# A nanobody on the helical face of an acyl carrier protein

The binder covers a largely helical face of an acyl carrier protein from Rhodobacterales. Leucine, isoleucine, valine and tyrosine side chains make a hydrophobic patch there, bordered by serines, an arginine and several acidic residues. All structures and binding effects here are computational predictions, with no experimental measurements behind them.

Target sequence: MTATTEALTLDRMRADIAEALDLGPEEVPVDEHLGDLGLDSIALIRLLVGWENIQPSLPSSKLYECETLEEFWQIAKAAQ

Starting nanobody (VHH, 125 residues): EVQLQASGGGFVQPGGSLRLSCAASGYTDSLDNVGWFRQAPGKEREFVSAIIDDGEEETYYADSVKGRFTISRDNSKNTVYLQMNSLRAEDTATYYCAPLESNFIGRRFRDPDYWGQGTQVTVSS

Predicted structure:
């Protein structure tokens, strides 16, 4: 198995969130509060564990405070 | 507001073991989905491990603890445990357990009432 250090993209993170919410990707705007779309703590933990596997450089502690896709993406991008 | 109580912390040498316990302090539902988090002085709180029952029991671990920590649940005692083996200095922190409910945890991570008191684990020679 090959670990990927810079594999996360905005489109990948949007798709993962959309799947967790049973939505289409177009239904996850970058600036929408994800709690308002129905994201809960269980789904968040599953997402963050999966994203850490893709991009181990993620500062995962900062991601737990995020409320929007844009915030998640900016942190992942900055760590690339 | 439901709080879970973490206990079992202490002082241990590197390579040692501790078992932490997480139990409800006055509300008996909500041990189906429990997360362990930790915070070292001057650092942000970070995820450690979770046990989730969503039709099947699933366990999750941060990469930094995989293979060393094991989360488990004893439903007869309504208690979740975190077995910590091969402890290292970087594991030194206050450990918290929290219910993983349907609320968005990102808005709750800065709420001290959500986290409660925690239990101190100190790994030092």
């Amino acid at each position: 198995m090959t670990a990927t250090t810079e594999a996360l993209t905005l489109d990948r993170m949007r798709a993962d969130i959309a799947e967790a919410l049973d939505l289409g990707p177009e239904e996850v705007p970058v600036d929408e509060h994800l709690g308002d779309l129905g994201l809960d703590s269980i789904a968040l933990i599953r997402l963050l564990v999966g994203w850490e596997n893709i991009q181990p450089s993620l500062p995962s502690s900062k991601l737990y405070e995020c409320e929007t896709l844009e915030e998640f993406w900016q942190i992942a991008k900055a760590a690339q | 507001e439901v709080q879970l109580q973490a206990s079992g912390g202490g002082f241990v040498q590197p390579g040692g073991s501790l078992r932490l316990s997480c139990a409800a302090s006055g509300y008996t539902d909500s041990l189906d989905n429990v997360g362990w988090f930790r915070q070292a002085p001057g650092k942000e709180r970070e995820f450690v491990s979770a046990i989730i029952d969503d039709g099947e029991e699933e366990t999750y671990y941060a990469d930094s603890v995989k293979g060393r920590f094991t989360i488990s649940r004893d439903n007869s005692k309504n208690t979740v445990y975190l077995q910590m083996n091969s402890l290292r200095a970087e594991d030194t922190a206050t450990y918290y357990c929290a219910p993983l409910e349907s609320n968005f945890i990102g808005r709750r991570f800065r709420d001290p009432d959500y986290w409660g008191q925690g239990t101190q684990v100190t790994v030092s020679s």

Residues are numbered sequentially along each chain, without an antibody numbering scheme. At the start, the binder's CDR3 lies across target Leu34, Gly35, Leu39, Ser41 and Leu44. CDR2 touches target Ile42 and Ile45 and forms salt bridges to Arg46, while the framework covers target Ile45, Val49 and Tyr64.

At each step a script edits the reference, meaning the best design so far, and the variant is compared with it. All edits are in the binder.

## CDR3 and the patch around target Ser41

In step 1, E56Y+I105L is likely a wash. Position 56 in CDR2 has no lasting contact as either residue. In CDR3, Leu105 keeps the isoleucine's contact with target Leu44 and also reaches Leu34 and Leu39, and the backbone of binder Glu101 gains a hydrogen bond to target Ser41. The added contacts bring no predicted benefit, and the starting design remains the reference.

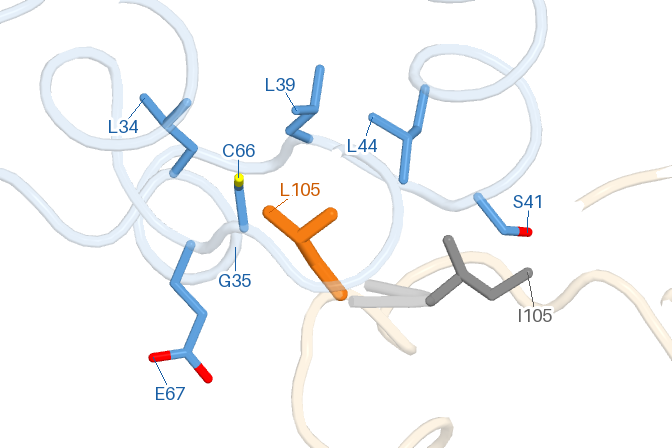
I105L near target Leu34, Leu39 and Leu44, with the old side chain in gray, the new one in orange and target residues in blue. The close-ups each come from a single predicted structure, whose polar contacts are dashed; a bond that most other predictions lack is treated as absent in the text.

Step 2 sets E56G+E101G against the reference, and the variant is predicted to bind tighter. Position 56 still has no stable contact. In CDR3, Glu101 only grazes target Asp40, whereas Gly101 hydrogen-bonds through its backbone to target Ser41, as binder Asn103 loses such a bond. Removing a carboxylate near Asp40 may ease repulsion, though the two edits are not separated. Both are carried forward.

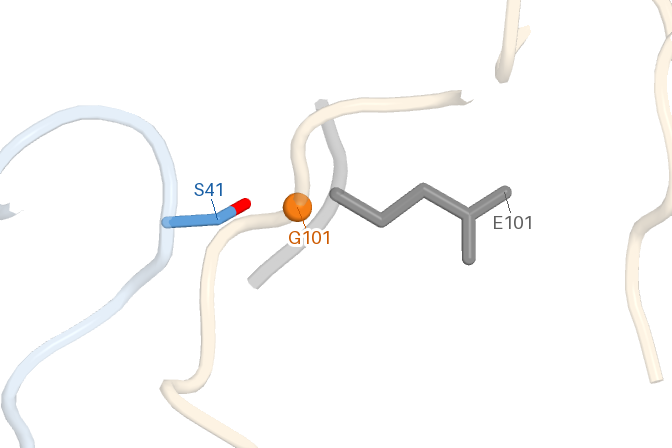
E101G beside target Ser41.

In step 3, L100P+R110L greatly reduces predicted affinity. In the reference CDR3, Leu100 rests against target Ser41 and Ile45, and Arg110 hydrogen-bonds to the backbone of target Glu65. The variant cannot be placed reliably on the target. Proline may distort the loop, and leucine cannot make arginine's side-chain hydrogen bond, but either explanation is an inference. The reference stays.

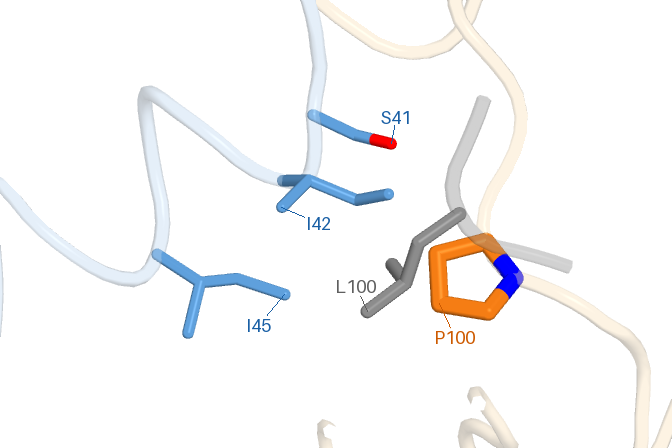
L100P with target Ser41, Ile42 and Ile45.

Step 4 tries A50N+G101F, which brings a large loss in computed affinity. Ala50 in CDR2 sits against target Ile45, and Gly101 bonds to target Ser41. With no dependable model of the new complex, one can only suggest that a polar amide suits Ile45 poorly or that a phenyl ring crowds the loop. Neither edit is kept.

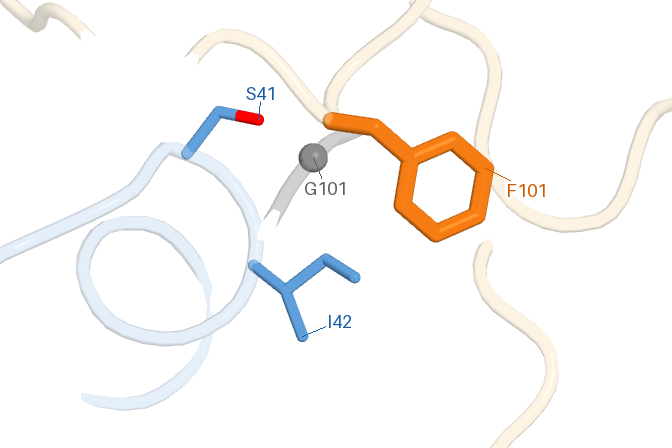
G101F with target Ser41 and Ile42.

The N103I+F104P+F109L variant of step 5 is about equal to the reference in predicted binding. All three edits are in CDR3. Ile103, like the asparagine, only brushes target Asp40 and Ser41. Phe104 covers target Leu34, Gly35, Leu39 and Leu44, of which Pro104 retains just Gly35. Leu109 keeps target Tyr64 and trades Leu44 for Glu65. The contacts do not explain why so much lost packing costs so little. The reference is unchanged.

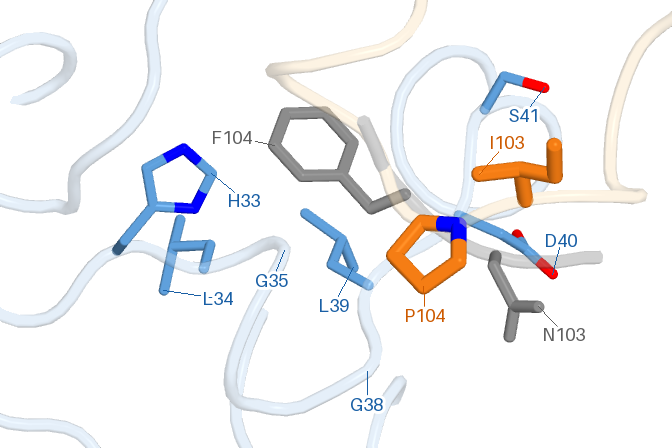
F104P+N103I near target Leu34, Gly35, Leu39, Asp40 and Ser41.

## CDR2 and CDR3 across the helical face

In step 6, G56Y+E58V+G106D is likely an improvement. In CDR2, Val58 gives up the glutamate's salt bridge to target Arg46 and lies against target Val49, a good hydrophobic match. Tyr56 has no persistent contact, nor does Asp106 in CDR3, where glycine skimmed target Tyr64 and Glu67. The whole binder shifts, bringing its Ile52 onto target Ile45 and its Tyr60 onto target Leu48 and Ser60. The gain may come from this reseating, and all three edits enter the reference.

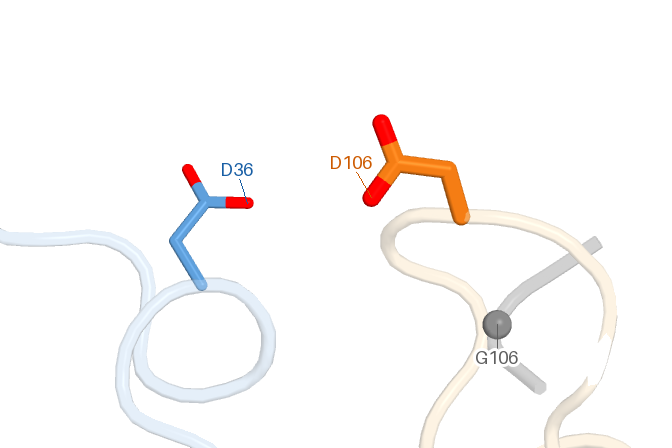
G106D and target Asp36, with the old binder laid onto the new pose.

Step 7 compares F104M+R108L with the reference, and the modelled binding is tighter. Phe104 has no stable contact in the pose inherited from step 6, whereas Met104 spreads across target His33, Leu34, Gly35, Leu39, Asp40 and Glu67. Its flexible chain plausibly follows this uneven surface better than a rigid ring. Leu108, also in CDR3, just brushes target Ser41, where the arginine had no lasting contact. The binder shifts again, and its Tyr56 now hydrogen-bonds to target Arg46. The pair shares the credit and is carried forward.

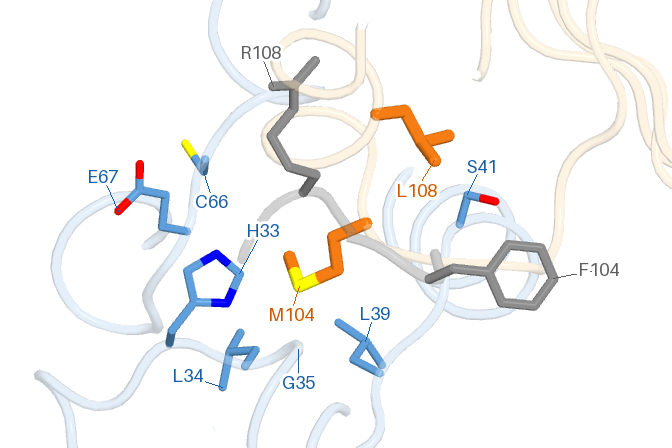
F104M+R108L near target His33, Leu34, Leu39, Ser41 and Glu67, with the old binder laid onto the new pose.

In step 8, L100I+G101F sharply reduces predicted affinity. Ile100 touches target Ser41 as the leucine does, but Phe101 loses the backbone hydrogen bond to it and only skims Ser41 and Ile42. Binder Phe47 and Ala50 also come off target Ile45. As in step 4, bulk at 101 may unseat the binder, although here too it has a companion edit. The reference stays.

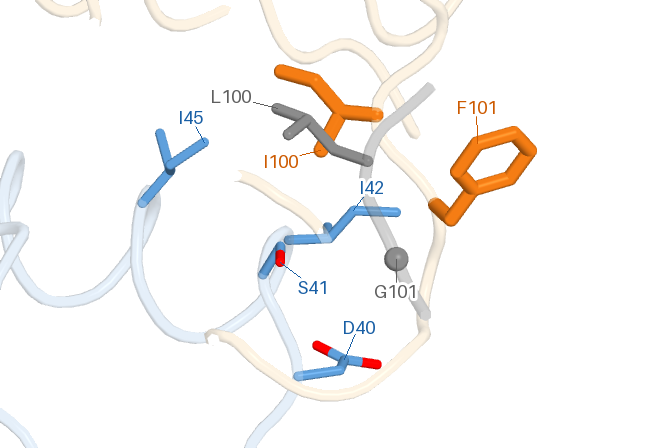
L100I+G101F with target Asp40, Ser41, Ile42 and Ile45.

Step 9 tries V58Y+M104L, with a large loss in computed affinity. Tyr58 makes only glancing contact with target Arg46 and Val49, giving up the valine's packing, and neighboring binder Tyr56 loses its hold on Arg46. Leu104 keeps much of the methionine's patch and adds target Leu44, but misses His33 and Glu67. Either an oversized ring in CDR2 or a shorter reach in CDR3 could be responsible. Both edits are dropped.

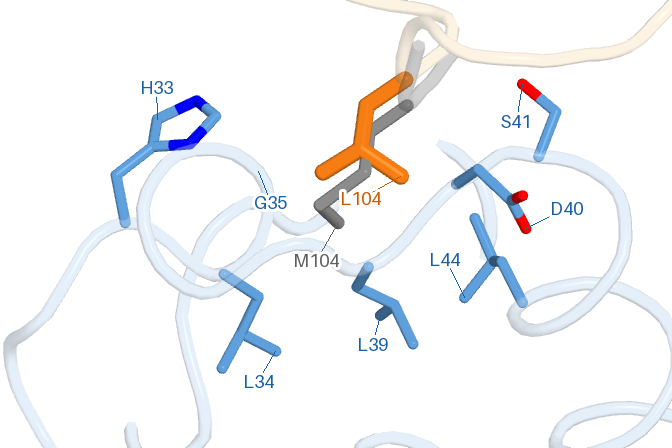
M104L near target His33, Leu34, Gly35, Leu39, Asp40 and Leu44.

The L100W+S102D variant of step 10 is predicted to be a much weaker binder than the reference. Both original CDR3 residues lie at target Ser41, Leu100 firmly and Ser102 lightly, and the variant finds no trustworthy placement. Tryptophan may be too large, or aspartate may be repelled by nearby target Asp40. The reference is retained.

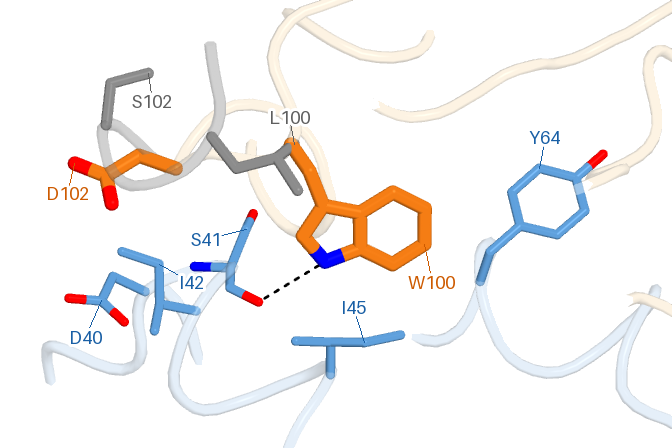
L100W+S102D with target Asp40, Ser41, Ile42 and Ile45.

## Target Ile42, Arg46 and their surroundings

In step 11, D54S is likely a major setback. Asp54 in CDR2 lies against target Ile42 and forms a salt bridge with Arg46, while the shorter, uncharged serine hardly reaches Arg46. Binder Tyr61 also loses its backbone hydrogen bond to target Ser60. As a lone edit, this is good evidence for the value of Asp54, probably through its charge pairing. The aspartate stays.

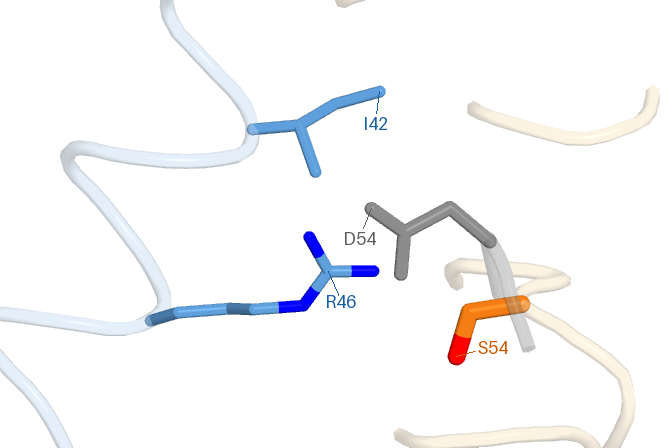
D54S beside target Ile42 and Arg46.

Step 12 sets N33W against the reference, and the variant is expected to bind more weakly. This CDR1 position touches target Ile42 as either asparagine or tryptophan, and binder Asp63 gains contact with target Ser61. The larger ring finds no new partner, but the contacts give no clear cause for the loss. Asn33 is retained.

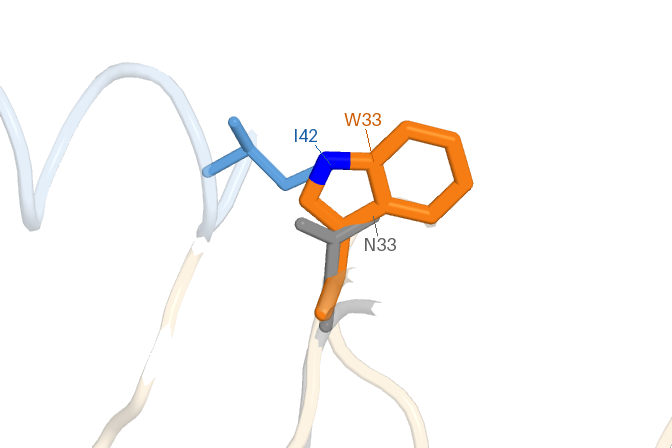
N33W beside target Ile42.

In step 13, N33D+N103S+L108Y reduces predicted affinity. Locally little changes: Asp33 still touches target Ile42, Ser103 keeps the main-chain hydrogen bonds to target Ser41, and Tyr108 brushes Ser41 as the leucine does. Farther away, binder Tyr56 loses its hydrogen bonds and packing with target Arg46. That may account for the decline, but it cannot be traced to one edit. None is kept.

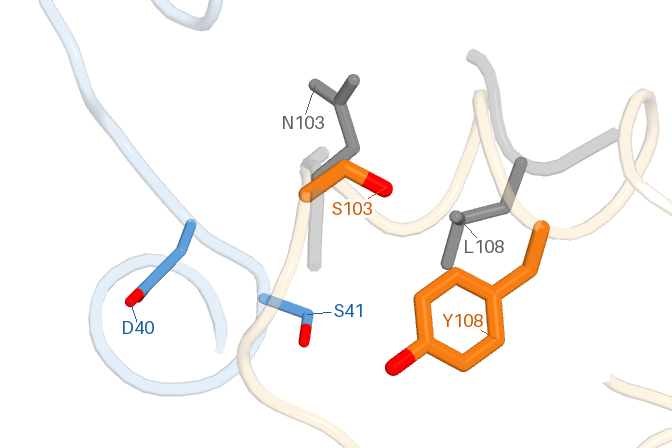
N103S+L108Y near target Asp40 and Ser41.

## CDR3 between target Ser41 and Glu67

Step 14 tries F109L, which gives a gain in computed affinity. Phe109 presses against target Tyr64, whereas Leu109 only grazes Tyr64 and Glu65, and binder Ile105 gains contact with target Ile45. The smaller side chain may let the loop settle onto the hydrophobic patch. The same edit was part of the neutral trio in step 5, but with other companions and an earlier pose. Here it acts alone and is carried forward.

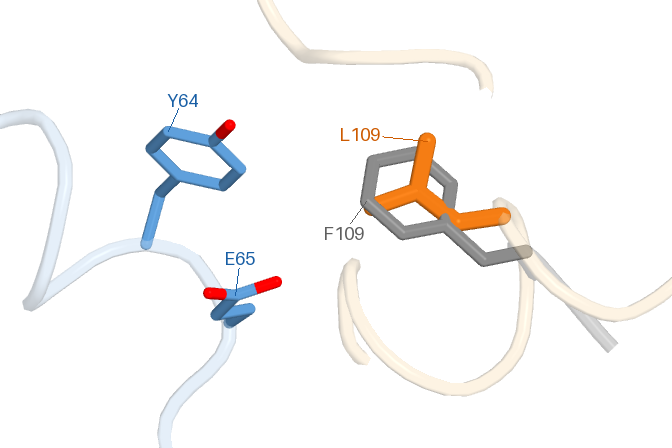
F109L beside target Tyr64 and Glu65.

The G55I+G101V variant of step 15 is modelled as a far weaker binder than the reference. Position 55 in CDR2 scarcely touches target Arg46 before or after. Val101 still hydrogen-bonds to target Ser41, now backbone to backbone, but binder Met104 loses target His33 and Glu67. Branched side chains may restrict loop shapes that glycine allows, at either position. The reference stays.

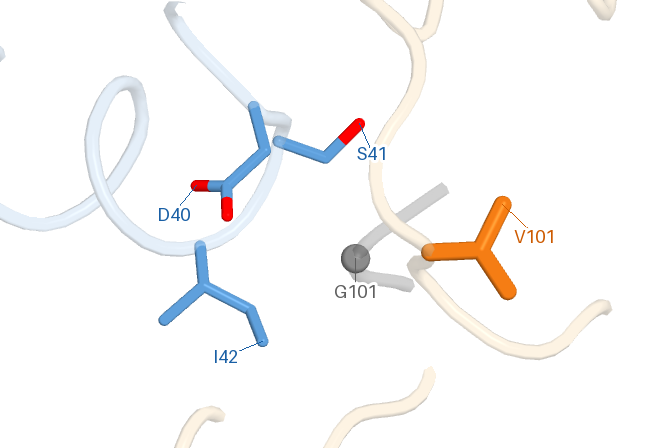
G101V with target Asp40, Ser41 and Ile42.

In step 16, G101A+I105T+D106E is likely a severe setback. Ala101 loses the hydrogen bond to target Ser41. Ile105 lies against target Leu44, Ile45 and Tyr64, and the smaller, polar threonine holds none of them. Asp106 by now hydrogen-bonds to target His33 and touches Glu65 and Glu67, despite the like charge, while Glu106 makes no lasting contact. CDR3 appears to lose several footholds at once, so no single edit takes the blame. All are discarded.

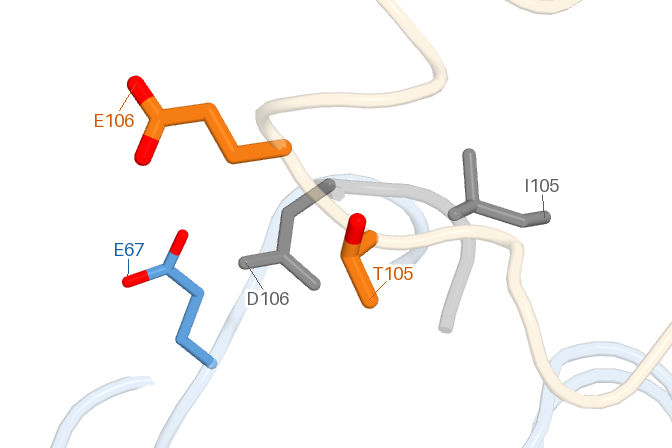
I105T+D106E and target Glu67, with the old binder laid onto the new pose.

Step 17 compares M104H with the reference, and predicted binding is weaker. Histidine touches target Leu44 and hydrogen-bonds to the backbone of Cys66, but gives up methionine's broad coverage around Leu34, Gly35 and Leu39. Binder Asp106 also loses its bond to target His33. A rigid, polar ring seems a poorer fit for this spot, and Met104 stays.

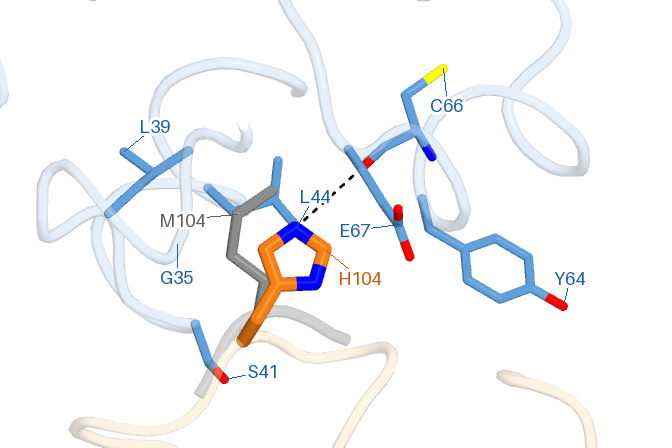
M104H near target Gly35, Leu39, Leu44, Cys66 and Glu67.

## The whole interface

The best design is the reference from step 14, which carries E56Y+E58V+E101G+F104M+G106D+R108L+F109L relative to the start. It is predicted to bind far better than the starting nanobody, and its interface is modelled with confidence.

Its sequence: EVQLQASGGGFVQPGGSLRLSCAASGYTDSLDNVGWFRQAPGKEREFVSAIIDDGYEVTYYADSVKGRFTISRDNSKNTVYLQMNSLRAEDTATYYCAPLGSNMIDRLLRDPDYWGQGTQVTVSS

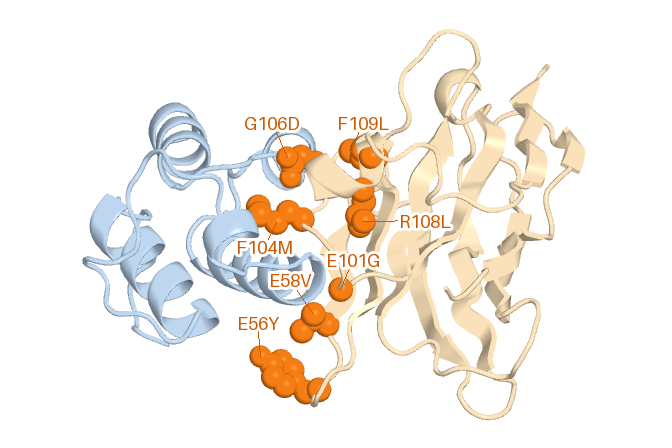
The whole final complex, with the target in pale blue, the binder in pale orange and side chains that differ from the start as orange spheres.

The predictions favor hydrophobic cover over target Ile42, Leu44, Ile45, Leu48, Val49 and Tyr64, supplied by binder Phe47, Ala50, Ile52, Val58, Tyr60 and Ile105. Polar contacts surround this center. Target Arg46 pairs with an acid at binder position 54 and hydrogen-bonds with Tyr56. On the framework side, binder Asp63 bonds to target Ser60 and Ser61, and Lys66 pairs with target Glu52. In CDR3, binder Arg107 pairs with target Asp36. Those last three binder residues are never edited, so their contribution is untested.

Single edits give the firmest guidance. They favor aspartate over serine at binder position 54, flexible methionine over histidine at 104, leucine over phenylalanine at 109, and asparagine over tryptophan at 33.

Around target Ser41, the predictions favor binder Leu100 and Gly101, with backbone hydrogen bonds from 101 and 103. Every variant that replaces Leu100 or Gly101 is predicted to be much weaker, though always in company with other edits. The changes to avoid are therefore added bulk at this part of CDR3, loss of the partners of target Arg46 at 54 and 56, and, more tentatively, polar side chains at binder positions 50 and 105, which face the hydrophobic center.